Biochemist: An isoleucine on a loop of 5-formyltetrahydrofolate cyclo-ligase from Corynebacterium sits in the site this nanobody is modelled against.

The target is: MQQSDGASGGYDGAFGSHSAGNSIADHKKGYRRRIRRMRRELSDATLRAWDEQLVAQLVTAIDDIATTLQRTDDEPLVIATYLPVANEPGAHTPDGFIPSLLSALDERIPCRAVIPRVEDKRQLSWHPWSPDSLVTTSFGIREPDKRSTPAPFDNVDIAIVPALAYDLAGYRLGQGGGYYDRALAARQSSFFHAIGLVHPHEILPTVPHDDWDVQLTTVVTALGRHRFLGS

The starting nanobody is: EVQLVESGGGLVQPGGSLTLSCAASGFTFRFYYMAWYRQAPGKKRELVAAIDPLGFADYMDSVKGRFTISRDNAKNSVYLQMNSLRAEDTAVYYCARLGIYENQRNSWGQGTLVTVSS

This is the structural model for those sequences.
């Protein structure tokens, strides 16, 4: 049963039929608009309540992955994470998302974080995070100092990968710039793990995807962790 | 605490229609997957339709095009519109809050009987 358009692949007809001319990119745009609208409708109280639970969910997921890694005790676990803003997961963490996550992990596993900086041509560079590592742009945005020495993404053990949605098969619907898609495509290794990160209502039955889109095996929300067991 | 109360079941002739309703309470309804399951006599309980918090739905193959799941987050309710009913649709229908996260169980209603007989 393959039908319909603008939003979905035609399972229930709720958004109309697919047409033969619709592209996956057009369907992705429709999903992004709907999810962004719902995020704008979330209250600060809801986001704060979720973010209080989210750090604990991530600590549990990271701890479980770390027990499967073959690492030496002399090297910290390298976690790629992000600086959430506005209504993104983690943006309402009382003491800050990254400090709270690292503080909770540090009592269990030596770890350090790297965060992305957007570069030209839709590329990300990764930079060590510390309490003093951020600078403020003229528009008030906080980002890594471009003078800091970039960390190679190949050295990351675990990546926290934000998105607008994940589906039950592990496909990701990102913001549309392709930044994480490129970084993840380069990292197909048994020594690398990615954890998808979305709000509780953003795990969907299916999302539009291309054959080359990367499929994650773990997604975390404030309400729990979902794993695609076929991996 | 979690309560799911189904209604709308009954006796209907083949080709007829019914609408099932499920009123939910005891949780923040709008953030959860909801589903309808059914269990025919002597058969295992099977998923009929599921709907996510954003209103995206999925269906078992045999009901696609005949059944429509929907939700009303303002009324904390989920519905199943059943059209073109067949004898094979005869079952007890259960509303469920799906546990999509690791180590979570479904929460179930009491069920409502649908009988399709000629």

How do they meet?

Structural biologist: Every structure and binding effect here is computed rather than measured. Numbering is sequential along each chain, with no antibody scheme. That isoleucine is target Ile203, and nanobody Tyr33 in CDR1 lies against its loop. CDR2 reaches the target's helical Arg34 and Met38, while CDR3 runs along the strand carrying Arg225.

Biochemist: What does mutating nanobody aspartate 52 to serine do?

Structural biologist: It gives a predicted gain, so this mutant becomes the template for further mutations. In CDR2, Asp52 rests on target Pro205, whereas serine only grazes Ile203, Leu204 and Pro205. Removing a charge beside that nonpolar loop may help. Nanobody Leu54 also picks up contact with target His201.

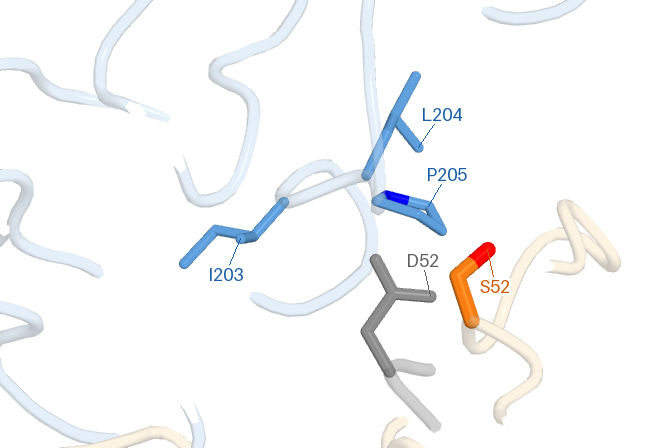
Aspartate 52 to serine, with the old side chain gray, the new one orange, and target Ile203, Leu204 and Pro205 blue. Throughout, dashed lines are the polar contacts of just the one model drawn; some don't hold up in repeat predictions, and the text doesn't count them.

Biochemist: And leucine 54 to histidine, also in CDR2?

Structural biologist: Predicted binding is much weaker. Both residues touch target Met38 and His201 and hydrogen-bond to Arg34 through their backbone, but the nanobody shifts. A polar ring may suit the methionine less well than leucine does.

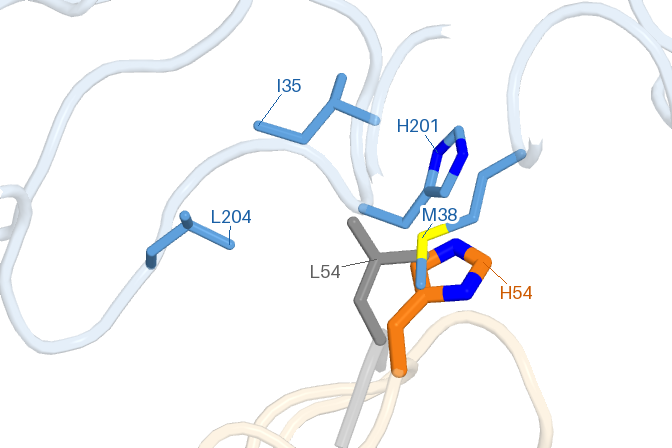
Leucine 54 to histidine, beside target Met38 and His201.

Biochemist: What about leucine 54 to glutamine with glutamate 102 to glutamine?

Structural biologist: That brings a large predicted loss. Gln54 keeps leucine's partners. In CDR3, Gln102 still hydrogen-bonds to target Arg225 but cannot make glutamate's salt bridges to Arg225 and Arg227. The lost charge, the added polarity at 54, or both could be responsible.

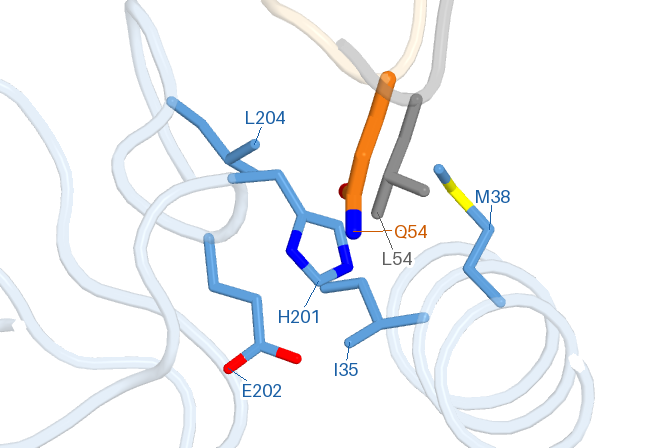
Leucine 54 to glutamine, near target Ile35, Met38 and His201.

Biochemist: How does isoleucine 100 to histidine fare?

Structural biologist: The predicted loss is large. This CDR3 residue keeps its contact with target Ile203 and its backbone hydrogen bond to His226, but trades packing against Tyr11 for His226 as the pose moves. The spot probably prefers isoleucine's shape and nonpolar surface.

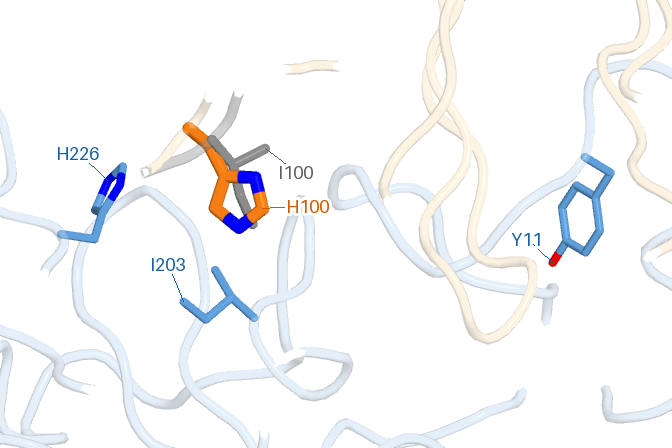
Isoleucine 100 to histidine, with target Tyr11, Ile203 and His226.

Biochemist: And leucine 54 to glutamate?

Structural biologist: Predicted binding is weaker. The nanobody moves, though the contacts with target Arg34, Met38 and His201 persist. Again, I suspect a polar group is a poor replacement for leucine against the methionine.

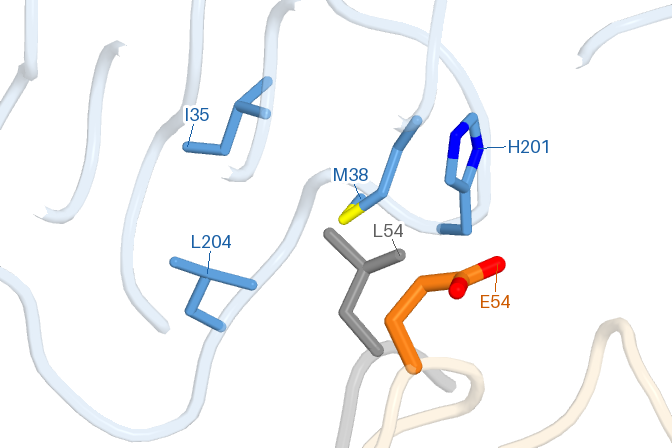
Leucine 54 to glutamate, beside target Met38 and His201.

Biochemist: What comes of phenylalanine 31 to tryptophan with phenylalanine 56 to tyrosine?

Structural biologist: Predicted binding is stronger, and both enter the template. In CDR1, Trp31 keeps target Trp50, leaves Thr46 and reaches Leu42 and His201. In CDR2, Tyr56 retains target Tyr31, Arg34, Leu204 and Pro205 and adds Phe15. The larger aromatics may fill the interface better, but neither can be credited alone.

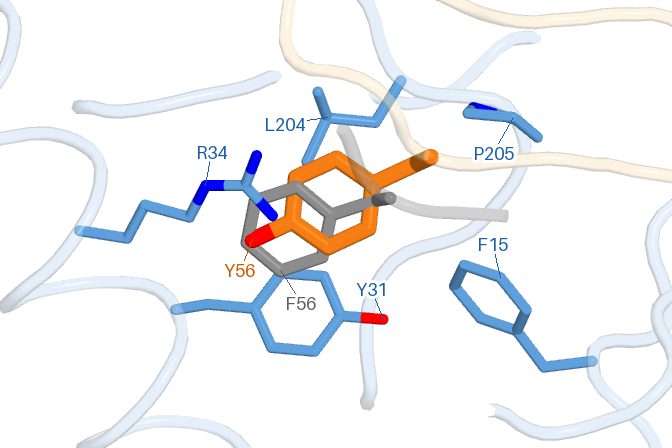
Phenylalanine 56 to tyrosine, among target Phe15, Tyr31, Arg34, Leu204 and Pro205.

Biochemist: What about threonine 28 to aspartate with leucine 98 to proline?

Structural biologist: Predicted binding is essentially unchanged, so the template stays. Neither position, in CDR1 and CDR3 respectively, has a lasting target contact before or after. The pose adjusts, and nanobody Ile100 comes away from target Ile203.

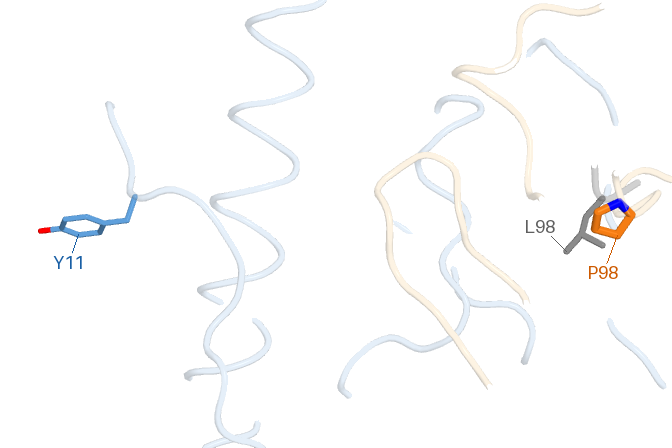
Leucine 98 to proline, shown with target Tyr11.

Biochemist: And leucine 54 to tyrosine with tyrosine 101 to methionine?

Structural biologist: This mutant shows a large predicted loss. Tyr54 adds contacts with target Ile35 and Glu202 and a hydrogen bond to His201. In CDR3, Met101 loses tyrosine's hydrogen bond to target Thr221 and its contact with Leu223. Nanobody Tyr33 also leaves target Leu168. Bulk at 54 may displace the nanobody, or the missing ring and hydroxyl at 101 may matter more.

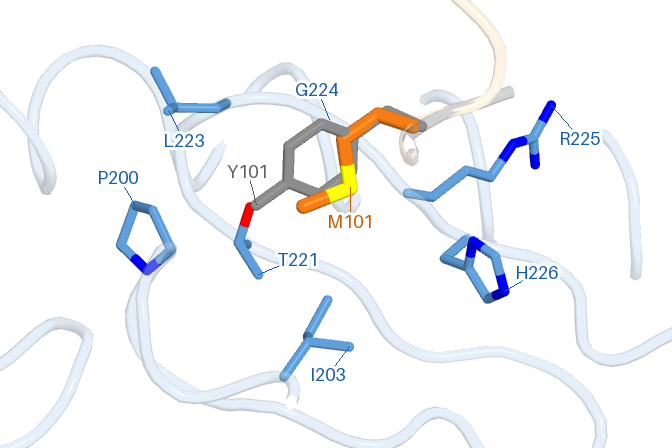
Tyrosine 101 to methionine, near target Ile203, Thr221, Leu223 and Arg225.

Biochemist: How about tryptophan 31 to valine with aspartate 58 to isoleucine?

Structural biologist: The prediction stays about level, and neither is kept. Val31 still meets target Trp50 but exchanges Leu42 and His201 for Pro200 and Leu223. In CDR2, Ile58 settles onto target Pro205, which aspartate only brushes, and nanobody Ser52 closes in too. The mutations could each be neutral or could offset one another.

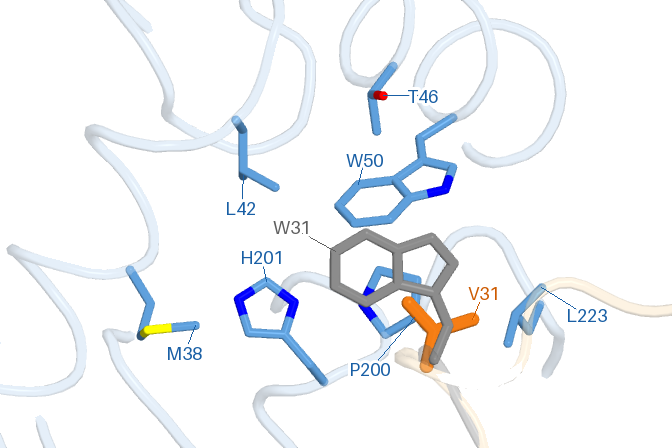
Tryptophan 31 to valine, with target Leu42, Trp50, Pro200, His201 and Leu223.

Biochemist: What do tyrosine 33 to valine and glutamate 102 to tryptophan do together?

Structural biologist: They make predicted binding far weaker. Tyr33 covers target Leu168, Ile203, Leu204 and Pro205 and hydrogen-bonds to the backbone of Ile203 and Leu204, while valine scarcely reaches Ile203. Trp102 keeps the backbone pairing with target Arg225 but forfeits the salt bridges, and neighbouring contacts rearrange. Either mutation could plausibly be costly.

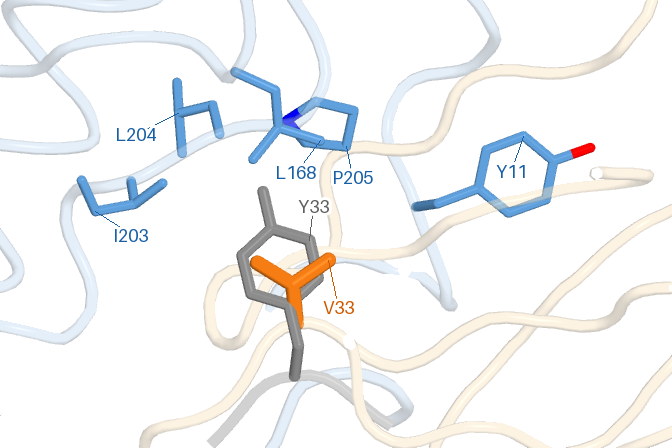
Tyrosine 33 to valine, facing target Leu168, Ile203, Leu204 and Pro205.

Biochemist: And tyrosine 33 to isoleucine with isoleucine 100 to leucine?

Structural biologist: The result is a predicted loss. Ile33 holds on to target Leu168 and Ile203 but gives up Leu204, Pro205 and the hydrogen bonds. Leu100 keeps its backbone bond to target His226 yet loses Ile203. Both appear to loosen the hold on that loop, and I cannot separate their effects.

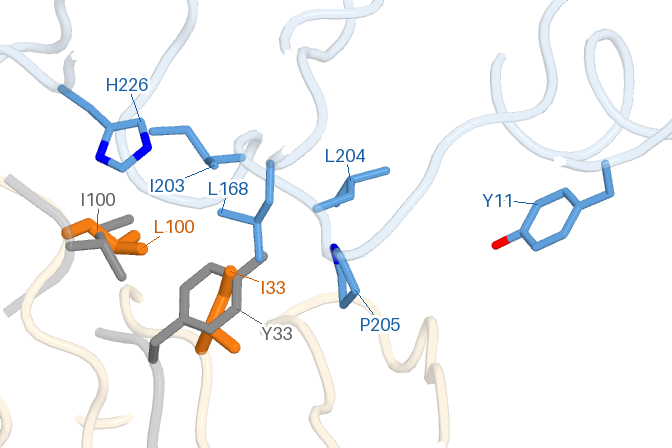
Tyrosine 33 to isoleucine and isoleucine 100 to leucine, around target Leu168, Ile203 and His226.

Biochemist: What does leucine 98 to proline do alone?

Structural biologist: It makes no real difference to predicted binding and is not kept. Neither residue steadily engages the target. Nanobody Ile100 again parts from target Ile203, so that contact seems dispensable here.

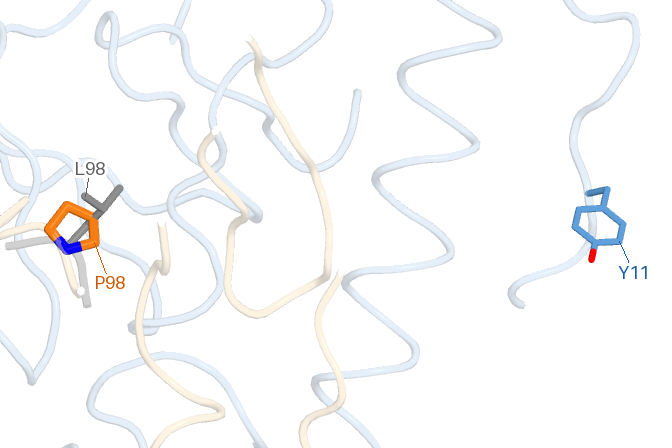
Leucine 98 to proline, with target Tyr11 in view.

Biochemist: And isoleucine 100 to threonine?

Structural biologist: Predicted binding becomes much weaker. The backbone bond to target His226 survives, but the Ile203 contact goes. The proline mutants lose that contact without penalty, so it cannot be the whole explanation. As with histidine, polarity at this position may be the problem.

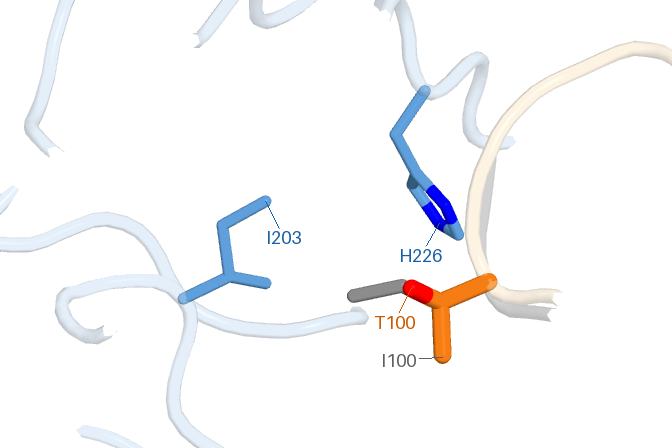
Isoleucine 100 to threonine, beside target Ile203 and His226.

Biochemist: What about tyrosine 33 to tryptophan with glutamine 104 to leucine?

Structural biologist: There is a predicted gain, and both join the template. Trp33 covers the same target residues as tyrosine, keeping the hydrogen bond to Ile203 but not Leu204. In CDR3, Leu104 drops glutamine's hydrogen bond to the backbone of target Leu223 and finds no stable partner. These contacts do not explain the gain.

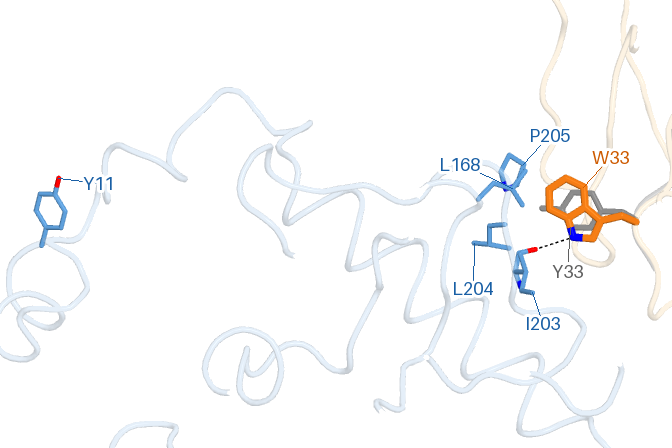
Tyrosine 33 to tryptophan, against target Leu168, Ile203, Leu204 and Pro205.

Biochemist: And mutating tryptophan 33 back to tyrosine?

Structural biologist: Predicted binding is about the same, so the template keeps tryptophan. Tyrosine has the same packing partners and restores the hydrogen bond to target Leu204. Since either ring serves, the preceding gain probably comes from Leu104.

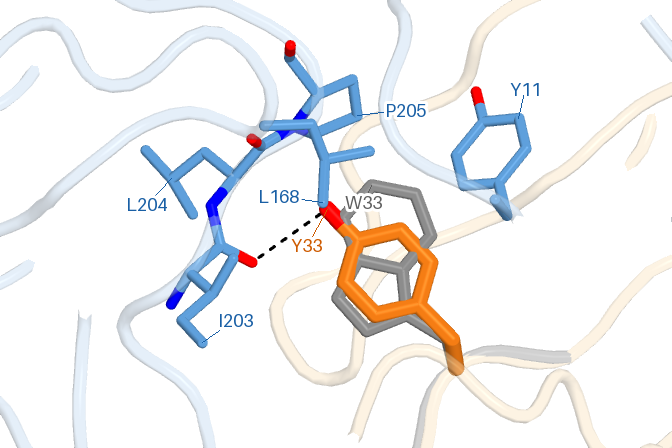
Tryptophan 33 to tyrosine, with the old nanobody laid onto the new pose beside target Leu168, Ile203, Leu204 and Pro205.

Biochemist: Which design comes out best overall?

Structural biologist: It is the template carrying Trp31, Trp33, Ser52, Tyr56 and Leu104. Its modelled interface is confident, and its predicted binding is far stronger than the starting nanobody's.

Its sequence is: EVQLVESGGGLVQPGGSLTLSCAASGFTFRWYWMAWYRQAPGKKRELVAAISPLGYADYMDSVKGRFTISRDNAKNSVYLQMNSLRAEDTAVYYCARLGIYENLRNSWGQGTLVTVSS

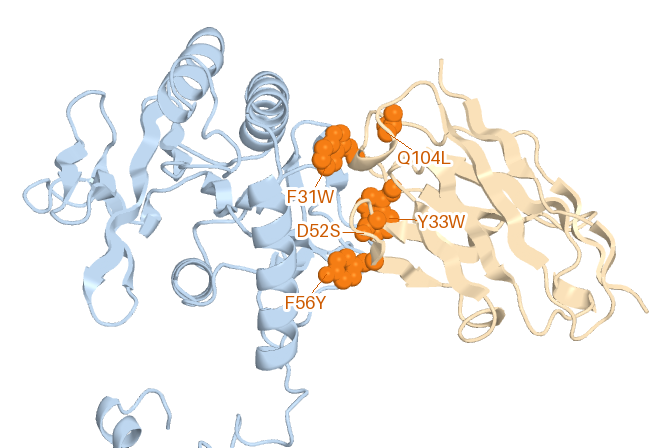
The whole final complex, with the target pale blue, the nanobody pale orange and the side chains that differ from the start as orange spheres.

Biochemist: So what does this target want from a binder?

Structural biologist: The predictions favor tyrosine or tryptophan at nanobody position 33, covering the target's Ile203 loop and hydrogen-bonding to its backbone. They also favor Tyr101 against target Thr221 and an acidic Glu102 facing target Arg225 and Arg227, although the losses at all three positions come from paired mutations.

Single mutations support leucine at 54 beside target Met38, isoleucine at 100, and small, neutral serine over aspartate at 52. Nanobody Trp31 and Tyr56 are favored as a pair, though 31 seems adaptable, and Leu104 appears useful without a steady contact. The predictions argue against polar or bulky replacements at 54, polar residues at 100, smaller aliphatic residues at 33, and removing the charge at 102.